# Reading an antibody interface on an acyl carrier protein

The target is an acyl carrier protein from Bacteroidota, one of a family of small helical proteins that carry growing acyl chains. The site spans short helices and adjoining loops, mixing hydrophobic side chains with polar and charged ones.

Target sequence: MGRITEEQIKEDLIKFIKKEIVDPSVELDQNTVLSEAGVDSFSVVELVLFLERKHGITIGEKSMLPQNFRTVQTLATCASNSQ

The binder is an antibody Fv with a heavy and a light chain. Numbering runs sequentially along each chain.

Starting design: VH: QVQLVQSGAEVKKPGSSVKVSCKASGGTFSNSIIGWVRQAPGQGLEWVGSVYPPDGFTNYARKFQGRVTITADKSSNIAYMELTSLRFEDTAVYYCARQRVEGEEEEEEEEEEELKVWGQGTTVTVSS VL: QSALTQPPSASGSPGQSVTISCTGTYNDFSKYFSISWYQQHAGKVPKLMIFEASKRPSGVPDRFSGSKSGNTASLTVSGLQAEDEADYYCSSLDLVFVIWVFGGGTKLTVL

The two are predicted to dock like this:
């Protein structure tokens, strides 16, 4: 099982969030603050499950911290470090 | 041991603002969530809002959106809650509380009495 | 707004056990949320009795125990004593979005 790159994780997260989580009119890039874009506590669960389903990545409970879920970029970094 | 010391009681008129401070001693805010909780006379605990001091991220209960601003100053270890457009029903004791969060750089011990610490409370009375 | 539902009161005689329930939604009880119980005597600040659904801080007697199943958390006080008469609050803390929700509280009376 090869490691997936942080950049690929980021791209996949942006695509998933745009398609499944936020209003289609929301502009989303790697630096958009997720809570301001409409990501809520339920959506965080969906993001974690997406990472497990898509990439086999499990984010540990101790990594469930505010800064790790601030933006797509910080979440992708957290996910990459969890491989 | 960490203690939270809050500013003193306030008596305010309707329509004015109050700013309550919460200073940590014996520790820092760097690995913590600072929450503000109020309790009106004879009522239960009610969350007002929280801040994550490392980057200033905040969230507020819907009821207080637009009237509350919560901030933290990492260098002084003081958090603030400002509530504007005060109403009679804002009369309450306002508590700050610090929830320690665990990270990769934290101690292995995950169960300590300092996990959650409360300030002594600040009584805010809104009276004409 | 409170998303956590507690009975408004509970009672028991000395030496008995009392269980206080706290029911929330899926969002309140996912594994990414910190579930806690607080004891508050009249005029005092709340005291943490249980964290992470079932763990006791140092200094809390082992007759206080917590559990969680589905969307319901429970606080059980066994060997009930007069000093246990207080208000009890459950809470859920979303560590990611720093959202802290309380139950409405349960007044425990020792008969």
């Amino acid at each position: 099982m090869g490691r997936i790159t942080e950049e690929q994780i980021k791209e996949d997260l942006i695509k998933f969030i745009k398609k499944e989580i936020v209003d289609p009119s929301v502009e989303l890039d790697q630096n958009t603050v997720l809570s301001e874009a409409g990501v809520d506590s339920f959506s965080v669960v969906e993001l974690v499950l997406f990472l497990e389903r898509k990439h086999g990545i499990t984010i540990g409970e101790k990594s469930m911290l505010p800064q790790n879920f601030r933006t797509v970029q910080t979440l992708a970094t957290c996910a990459s470090n969890s491989q | 041991q960490v203690q939270l010391v809050q500013s003193g009681a306030e008596v305010k008129k309707p329509g004015s603002s109050v700013k309550v401070s919460c200073k940590a001693s014996g520790g820092t805010f760097s690995n913590s969530i600072i929450g503000w909780v109020r309790q009106a006379p004879g009522q239960g605990l009610e969350w007002v809002g929280s801040v994550y001091p490392p980057d200033g991220f905040t969230n507020y209960a819907r009821k207080f959106q637009g009237r509350v601003t919560i901030t933290a100053d990492k260098s002084s270890n003081i958090a603030y809650m400002e509530l504007t457009s005060l109403r009679f029903e804002d009369t309450a004791v306002y508590y700050c509380a610090r929830q320690r969060v665990e990270g990769e750089e934290e101690e292995e011990e995950e169960e300590e009495e300092e996990l959650k610490v409360w300030g002594q409370g600040t009584t805010v009375t809104v009276s004409s | 707004q409170s998303a956590l539902t507690q009975p408004p009161s509970a009672s028991g005689s000395p030496g008995q056990s009392v269980t206080i329930s706290c029911t929330g939604t899926y969002n309140d009880f996912s594994k990414y949320f910190s579930i806690s119980w607080y004891q508050q005597h009249a005029g005092k600040v709340p005291k943490l009795m249980i964290f992470e659904a079932s763990k006791r801080p140092s200094g809390v007697p082992d007759r206080f125990s917590g559990s969680k199943s589905g969307n319901t958390a429970s606080l059980t006080v066994s060997g009930l004593q007069a000093e246990d008469e207080a208000d009890y609050y459950c809470s859920s803390l979303d560590l990611v979005f720093v959202i802290w929700v309380f139950g409405g509280g349960t007044k425990l009376t020792v008969l």

Every structure and binding effect here is a model's informed guess, not a measurement. Each mutant is made from, and compared with, the best design so far, called the working design.

## The heavy-chain edge and the light-chain loops

Heavy F57, in CDR-H2, lies against target S35 and R70. What does heavy F57E do beside that arginine?

Prediction: The edit is strongly damaging, and the model cannot place the antibody reliably. Glutamate could in principle pair with arginine, but the ring's broad surface probably matters more.

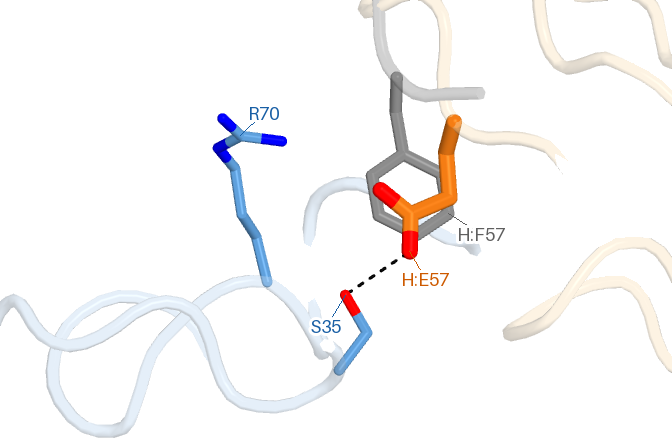
Heavy F57E near target S35 and R70, with the old side chain gray, the new one orange and target residues blue. Dashes in these pictures mark polar contacts in a single prediction; some don't hold up in repeat predictions, and the text doesn't count them.

Heavy Y52 touches target P66 and Q67 and hydrogen-bonds to Q67, while heavy D55 forms a salt bridge with target R70. How do heavy Y52D and D55H fare together?

Prediction: Binding is greatly diminished, with no dependable pose. Losing the ring, the charge pair or both could be responsible.

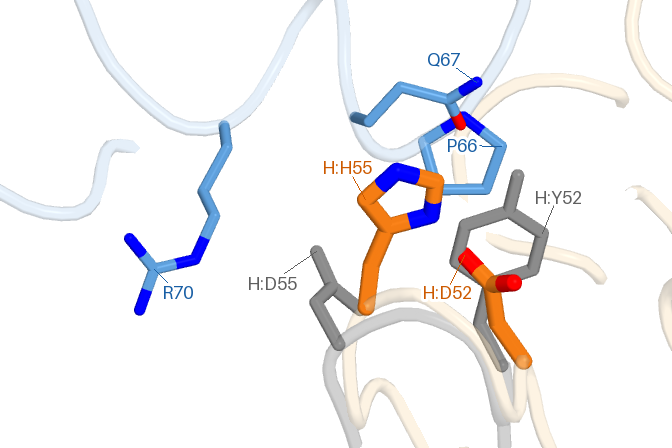
Heavy Y52D and D55H near target P66, Q67 and R70.

Light F97, in CDR-L3, spreads over target S35, V39, D40, S41 and V44. Does this partly polar patch suit light F97N?

Prediction: The mutant is a poorer binder. Asparagine hydrogen-bonds to target S41 but gives up the ring's packing, and light F33 loses touch with S41. One hydrogen bond seems too little compensation. The starting design remains the working design.

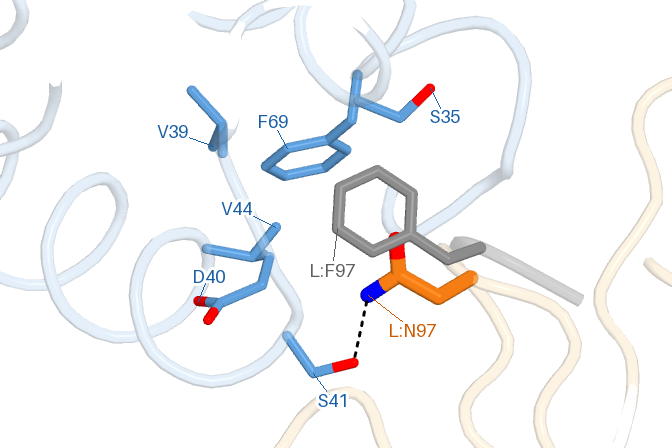
Light F97N among target S35, V39, D40, S41, V44 and F69.

Light Y26, in CDR-L1, rests on target F42 and V45, and heavy Y52 on target P66 and Q67. What follows from heavy Y52R with light Y26H?

Prediction: The pair falls far behind and yields no trustworthy complex. Arginine would bring positive charge near target R70, a possible cause, although the histidine edit may contribute.

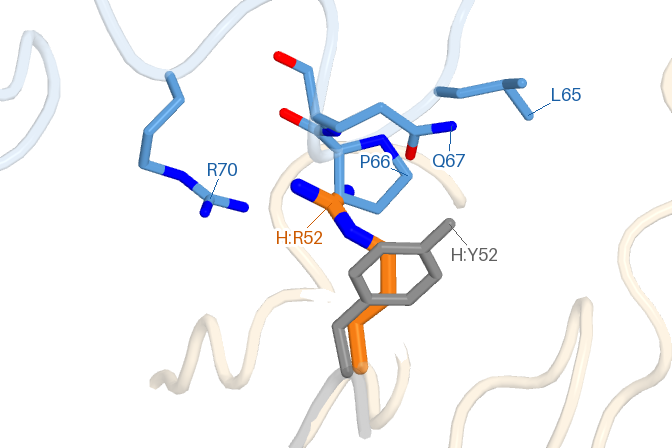
Heavy Y52R overlaid on the working design's pose, near target L65, P66, Q67 and R70.

Light Y32 covers target V45, V48 and M64, and light Y26 meets target F42 and V45. What if both shrink, through light Y26V and Y32V?

Prediction: The pair is tolerated, with no clear gain, and is not kept. Light V26 makes no lasting contact, while light V32 touches target V44 and V45. Light K31 gains a hydrogen bond to the backbone of target I59, but light E52 nears the like-charged target E61. These changes may roughly cancel.

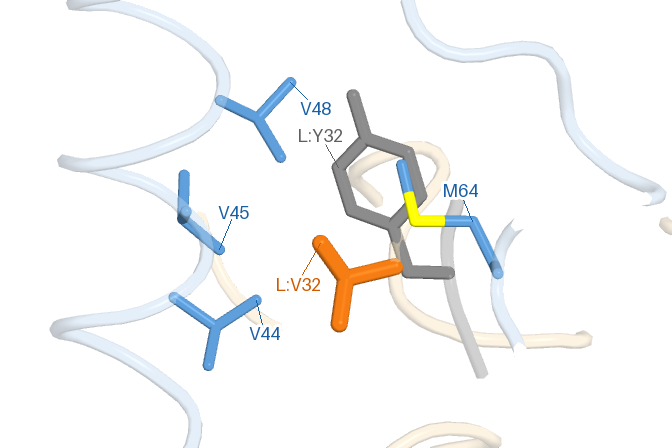
Light Y32V beside target V44, V45, V48 and M64.

## Around target S41 and R70

Light D94 hydrogen-bonds to target S41, which light I99 only grazes. What comes of light D94L with I99Y?

Prediction: The pair boosts binding and enters the working design. Both new side chains press against target S41. Light Y32 gains a hydrogen bond to target E52, light F33 reaches target V45, and light V96 reaches target L65. Meanwhile light Y26 lets go of target F42 and V45, and heavy V101 loosens from target L65. Closer packing and less negative charge near target D40 may both help, but neither edit can be credited alone.

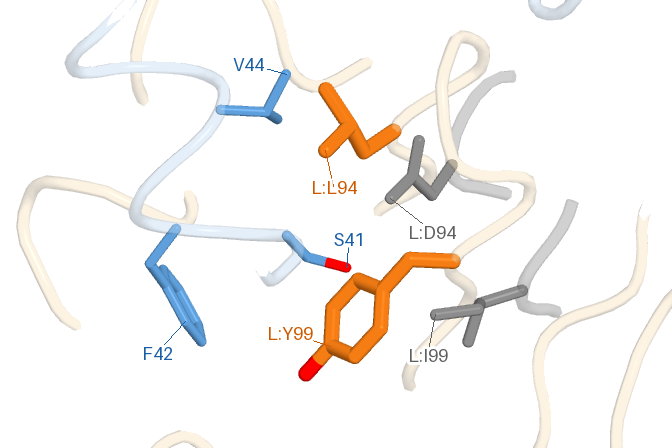
Light D94L and I99Y near target S41, F42 and V44.

Heavy F57 still contacts target S35 and R70. How does heavy F57E behave in this new setting?

Prediction: It is again heavily disfavored, leaving the pose uncertain. The apparent need for this ring survives the light-chain changes.

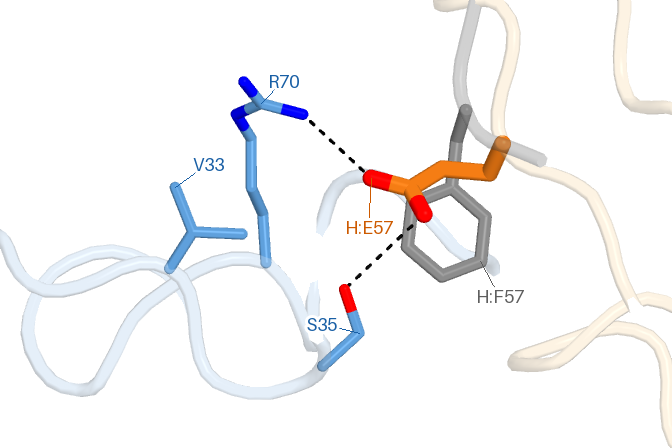
Heavy F57E near target V33, S35 and R70.

Light L93, in CDR-L3, has no persistent contact with the target. What is the effect of light L93G?

Prediction: The edit is advantageous and is carried forward. Glycine makes no steady contact either, but light F97 now touches target S41. Removing the side chain may let the loop settle differently, though the contacts explain little.

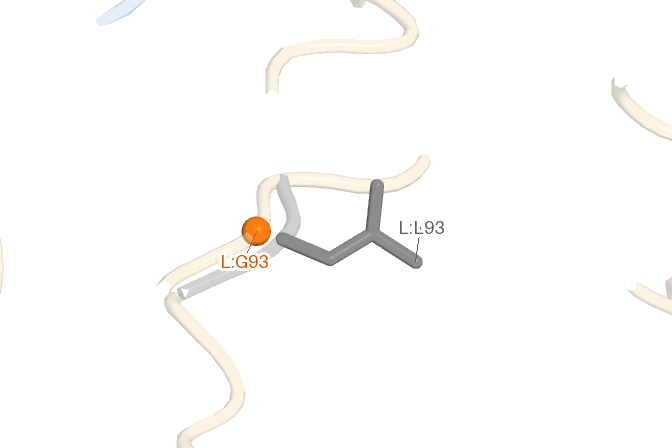
Light L93G, with no target residue close enough to draw.

Light L94 now sits against target S41 and V45, while heavy Y52 holds target P66 and Q67. How does the interface take heavy Y52I with light L94F?

Prediction: This is a much poorer binder, without a reliable pose. Isoleucine cannot supply tyrosine's hydrogen bond, and phenylalanine may crowd leucine's space. Every mutant replacing heavy Y52 has fallen far behind, but always with a second edit, so its importance remains an inference.

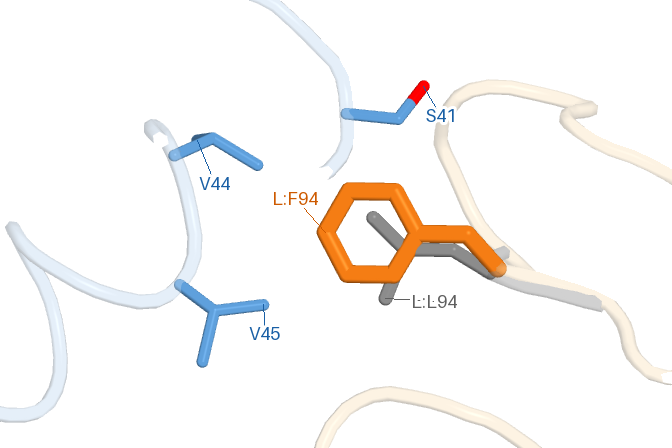
Light L94F overlaid on the working design's pose, beside target S41, V44 and V45.

## Target F42 and the neighboring surface

Light D28, in CDR-L1, lies against target F42. What does light D28F change?

Prediction: The mutant comes out ahead and becomes the working design. The new ring also meets target F42, while light F97 slips away from target S41. A hydrophobic neighbor probably suits F42 better than a carboxylate, which is costly to shield from water.

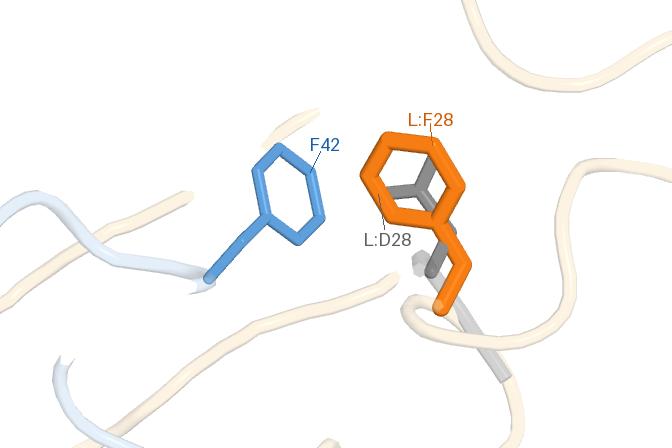
Light D28F beside target F42.

Heavy N59 hydrogen-bonds to target S41, and light F97 covers target S35, V39, D40 and V44. What happens with heavy N59S and light F97L?

Prediction: Binding drops sharply. Serine loses the hydrogen bond, and leucine retains only target D40 and V44. Light L94 picks up target V44, but light F28 and F33 both leave target F42. The shorter side chains may unsettle the wider interface, and their separate effects are unknown.

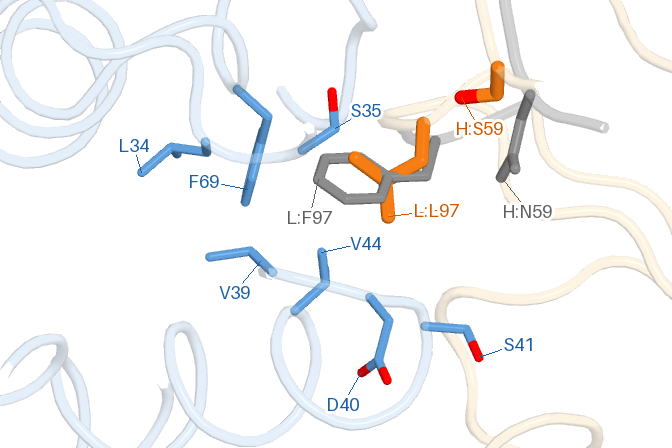
Light F97L and heavy N59S near target L34, S35, V39, D40, S41, V44 and F69.

Light Y32 spans target V45, V48, L49 and M64 and hydrogen-bonds to target E52. Light V96 nestles against target M64, L65 and F69. How does redistributing bulk with light Y32L and V96W turn out?

Prediction: The combination is severely damaging, and no convincing complex emerges. Since an earlier mutant containing light Y32V was tolerated, crowding by tryptophan is a reasonable suspect. However, the tyrosine has since gained a hydrogen bond, whose loss could also matter.

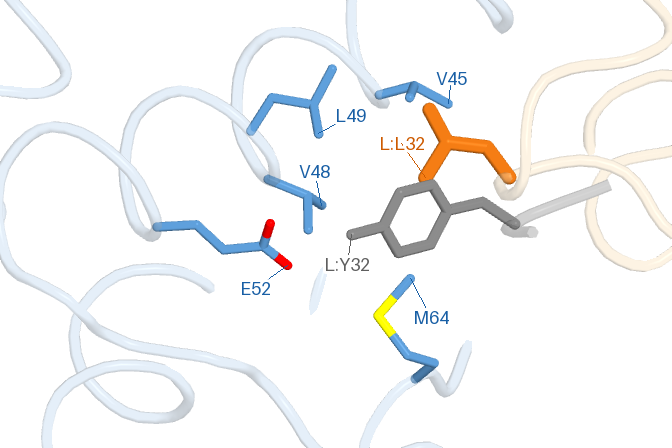
Light Y32L overlaid on the working design's pose, near target V45, V48, L49, E52 and M64.

Light N27 also borders target F42. What does the more hydrophobic light N27L do?

Prediction: The calculation disfavors it, and asparagine stays. Leucine still touches target F42, so the contacts do not explain the decline.

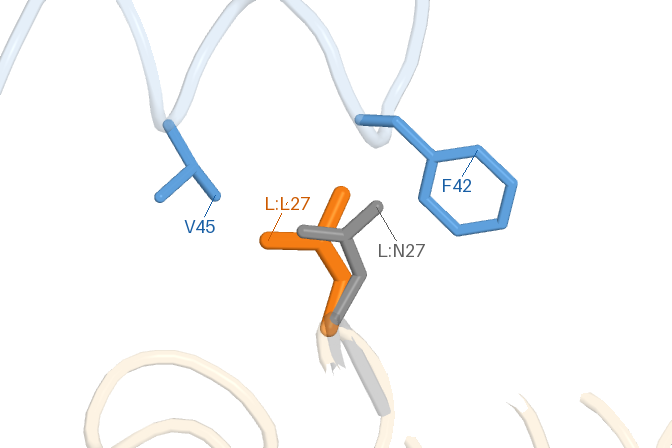
Light N27L near target F42 and V45.

Light F33 bridges target S41, F42 and V45. How does light F33L compare?

Prediction: It finishes far behind. Leucine makes no lasting target contact, and light N27 also loses target F42. The ring's reach and flat shape seem to provide something that hydrophobicity alone cannot.

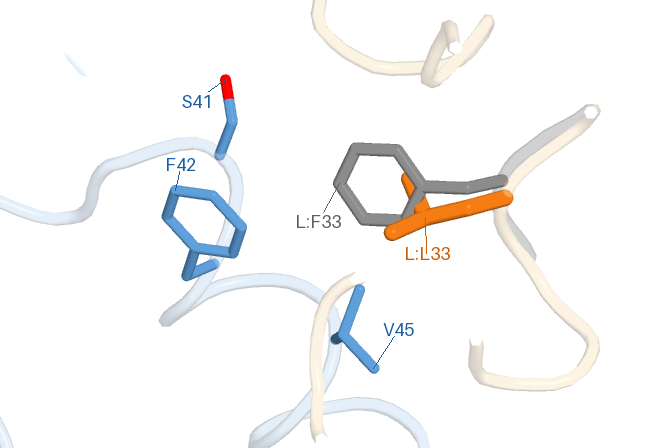
Light F33L near target S41, F42 and V45.

## The rim at target M64, L65 and P66

Light F28 contacts target F42, while light L95 just brushes target M64 and P66. What results from light F28M with L95Q?

Prediction: The pair is essentially neutral and is not adopted. Methionine keeps the contact with target F42, suggesting that a ring is optional here. Glutamine hydrogen-bonds to the backbone of target M64 and lies against P66, without a net benefit for the pair.

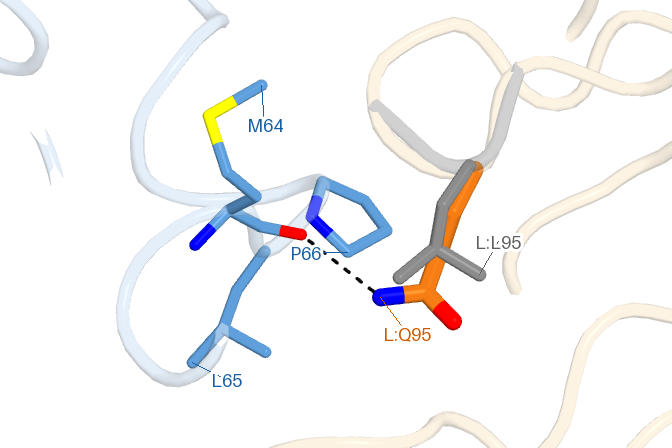
Light L95Q beside target M64, L65 and P66.

Heavy V101, in CDR-H3, now only skims target L65 and P66. What does heavy V101E do?

Prediction: The edit greatly diminishes binding. Glutamate makes no steady contact, although light V98 now meets target P66. Charge may be unwelcome beside this nonpolar rim, or in a loop already rich in glutamate, but the contacts hardly account for so large a loss.

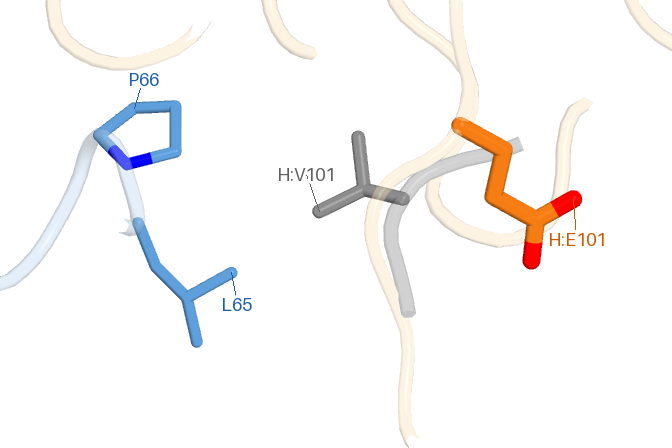
Heavy V101E near target L65 and P66.

## What this target asks of a binder

The best design overall carries light D28F, L93G, D94L and I99Y with an unchanged heavy chain. It is a far better predicted binder than the start, with a confidently modelled interface.

Final design: VH: QVQLVQSGAEVKKPGSSVKVSCKASGGTFSNSIIGWVRQAPGQGLEWVGSVYPPDGFTNYARKFQGRVTITADKSSNIAYMELTSLRFEDTAVYYCARQRVEGEEEEEEEEEEELKVWGQGTTVTVSS VL: QSALTQPPSASGSPGQSVTISCTGTYNFFSKYFSISWYQQHAGKVPKLMIFEASKRPSGVPDRFSGSKSGNTASLTVSGLQAEDEADYYCSSGLLVFVYWVFGGGTKLTVL

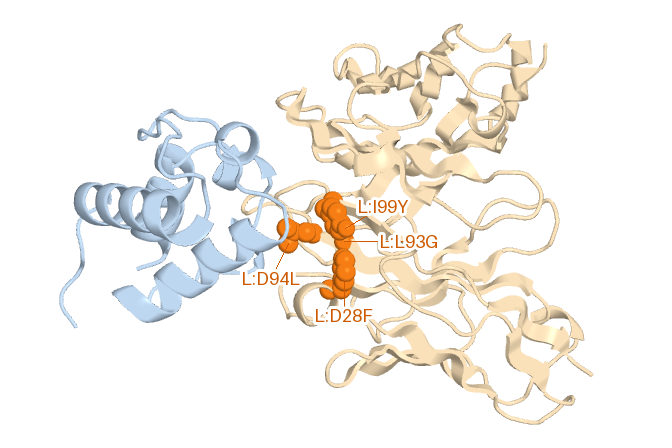
The final complex, with the target pale blue, the binder pale orange and side chains that differ from the start as orange spheres.

The predictions favor aromatic rings at heavy F57 against target S35 and R70, at light F33 across target S41, F42 and V45, and at light F97 over the patch from target S35 to V44. Around target S41 they favor light L94 and Y99 together, supported by glycine at light 93. Target F42 appears to prefer a nonpolar partner at light 28, while neighboring light N27 does better than leucine.

On evidence from paired edits only, the predictions also favor retaining heavy Y52 at target P66 and Q67, heavy D55 opposite target R70, and heavy N59 at target S41. The same caution applies to keeping light Y32 by target E52 and a compact light V96 against target M64, L65 and F69.

The calculations argue against glutamate at heavy 57 or 101, against shrinking the rings at light 33 and 97, and against trading broad packing for a lone hydrogen bond.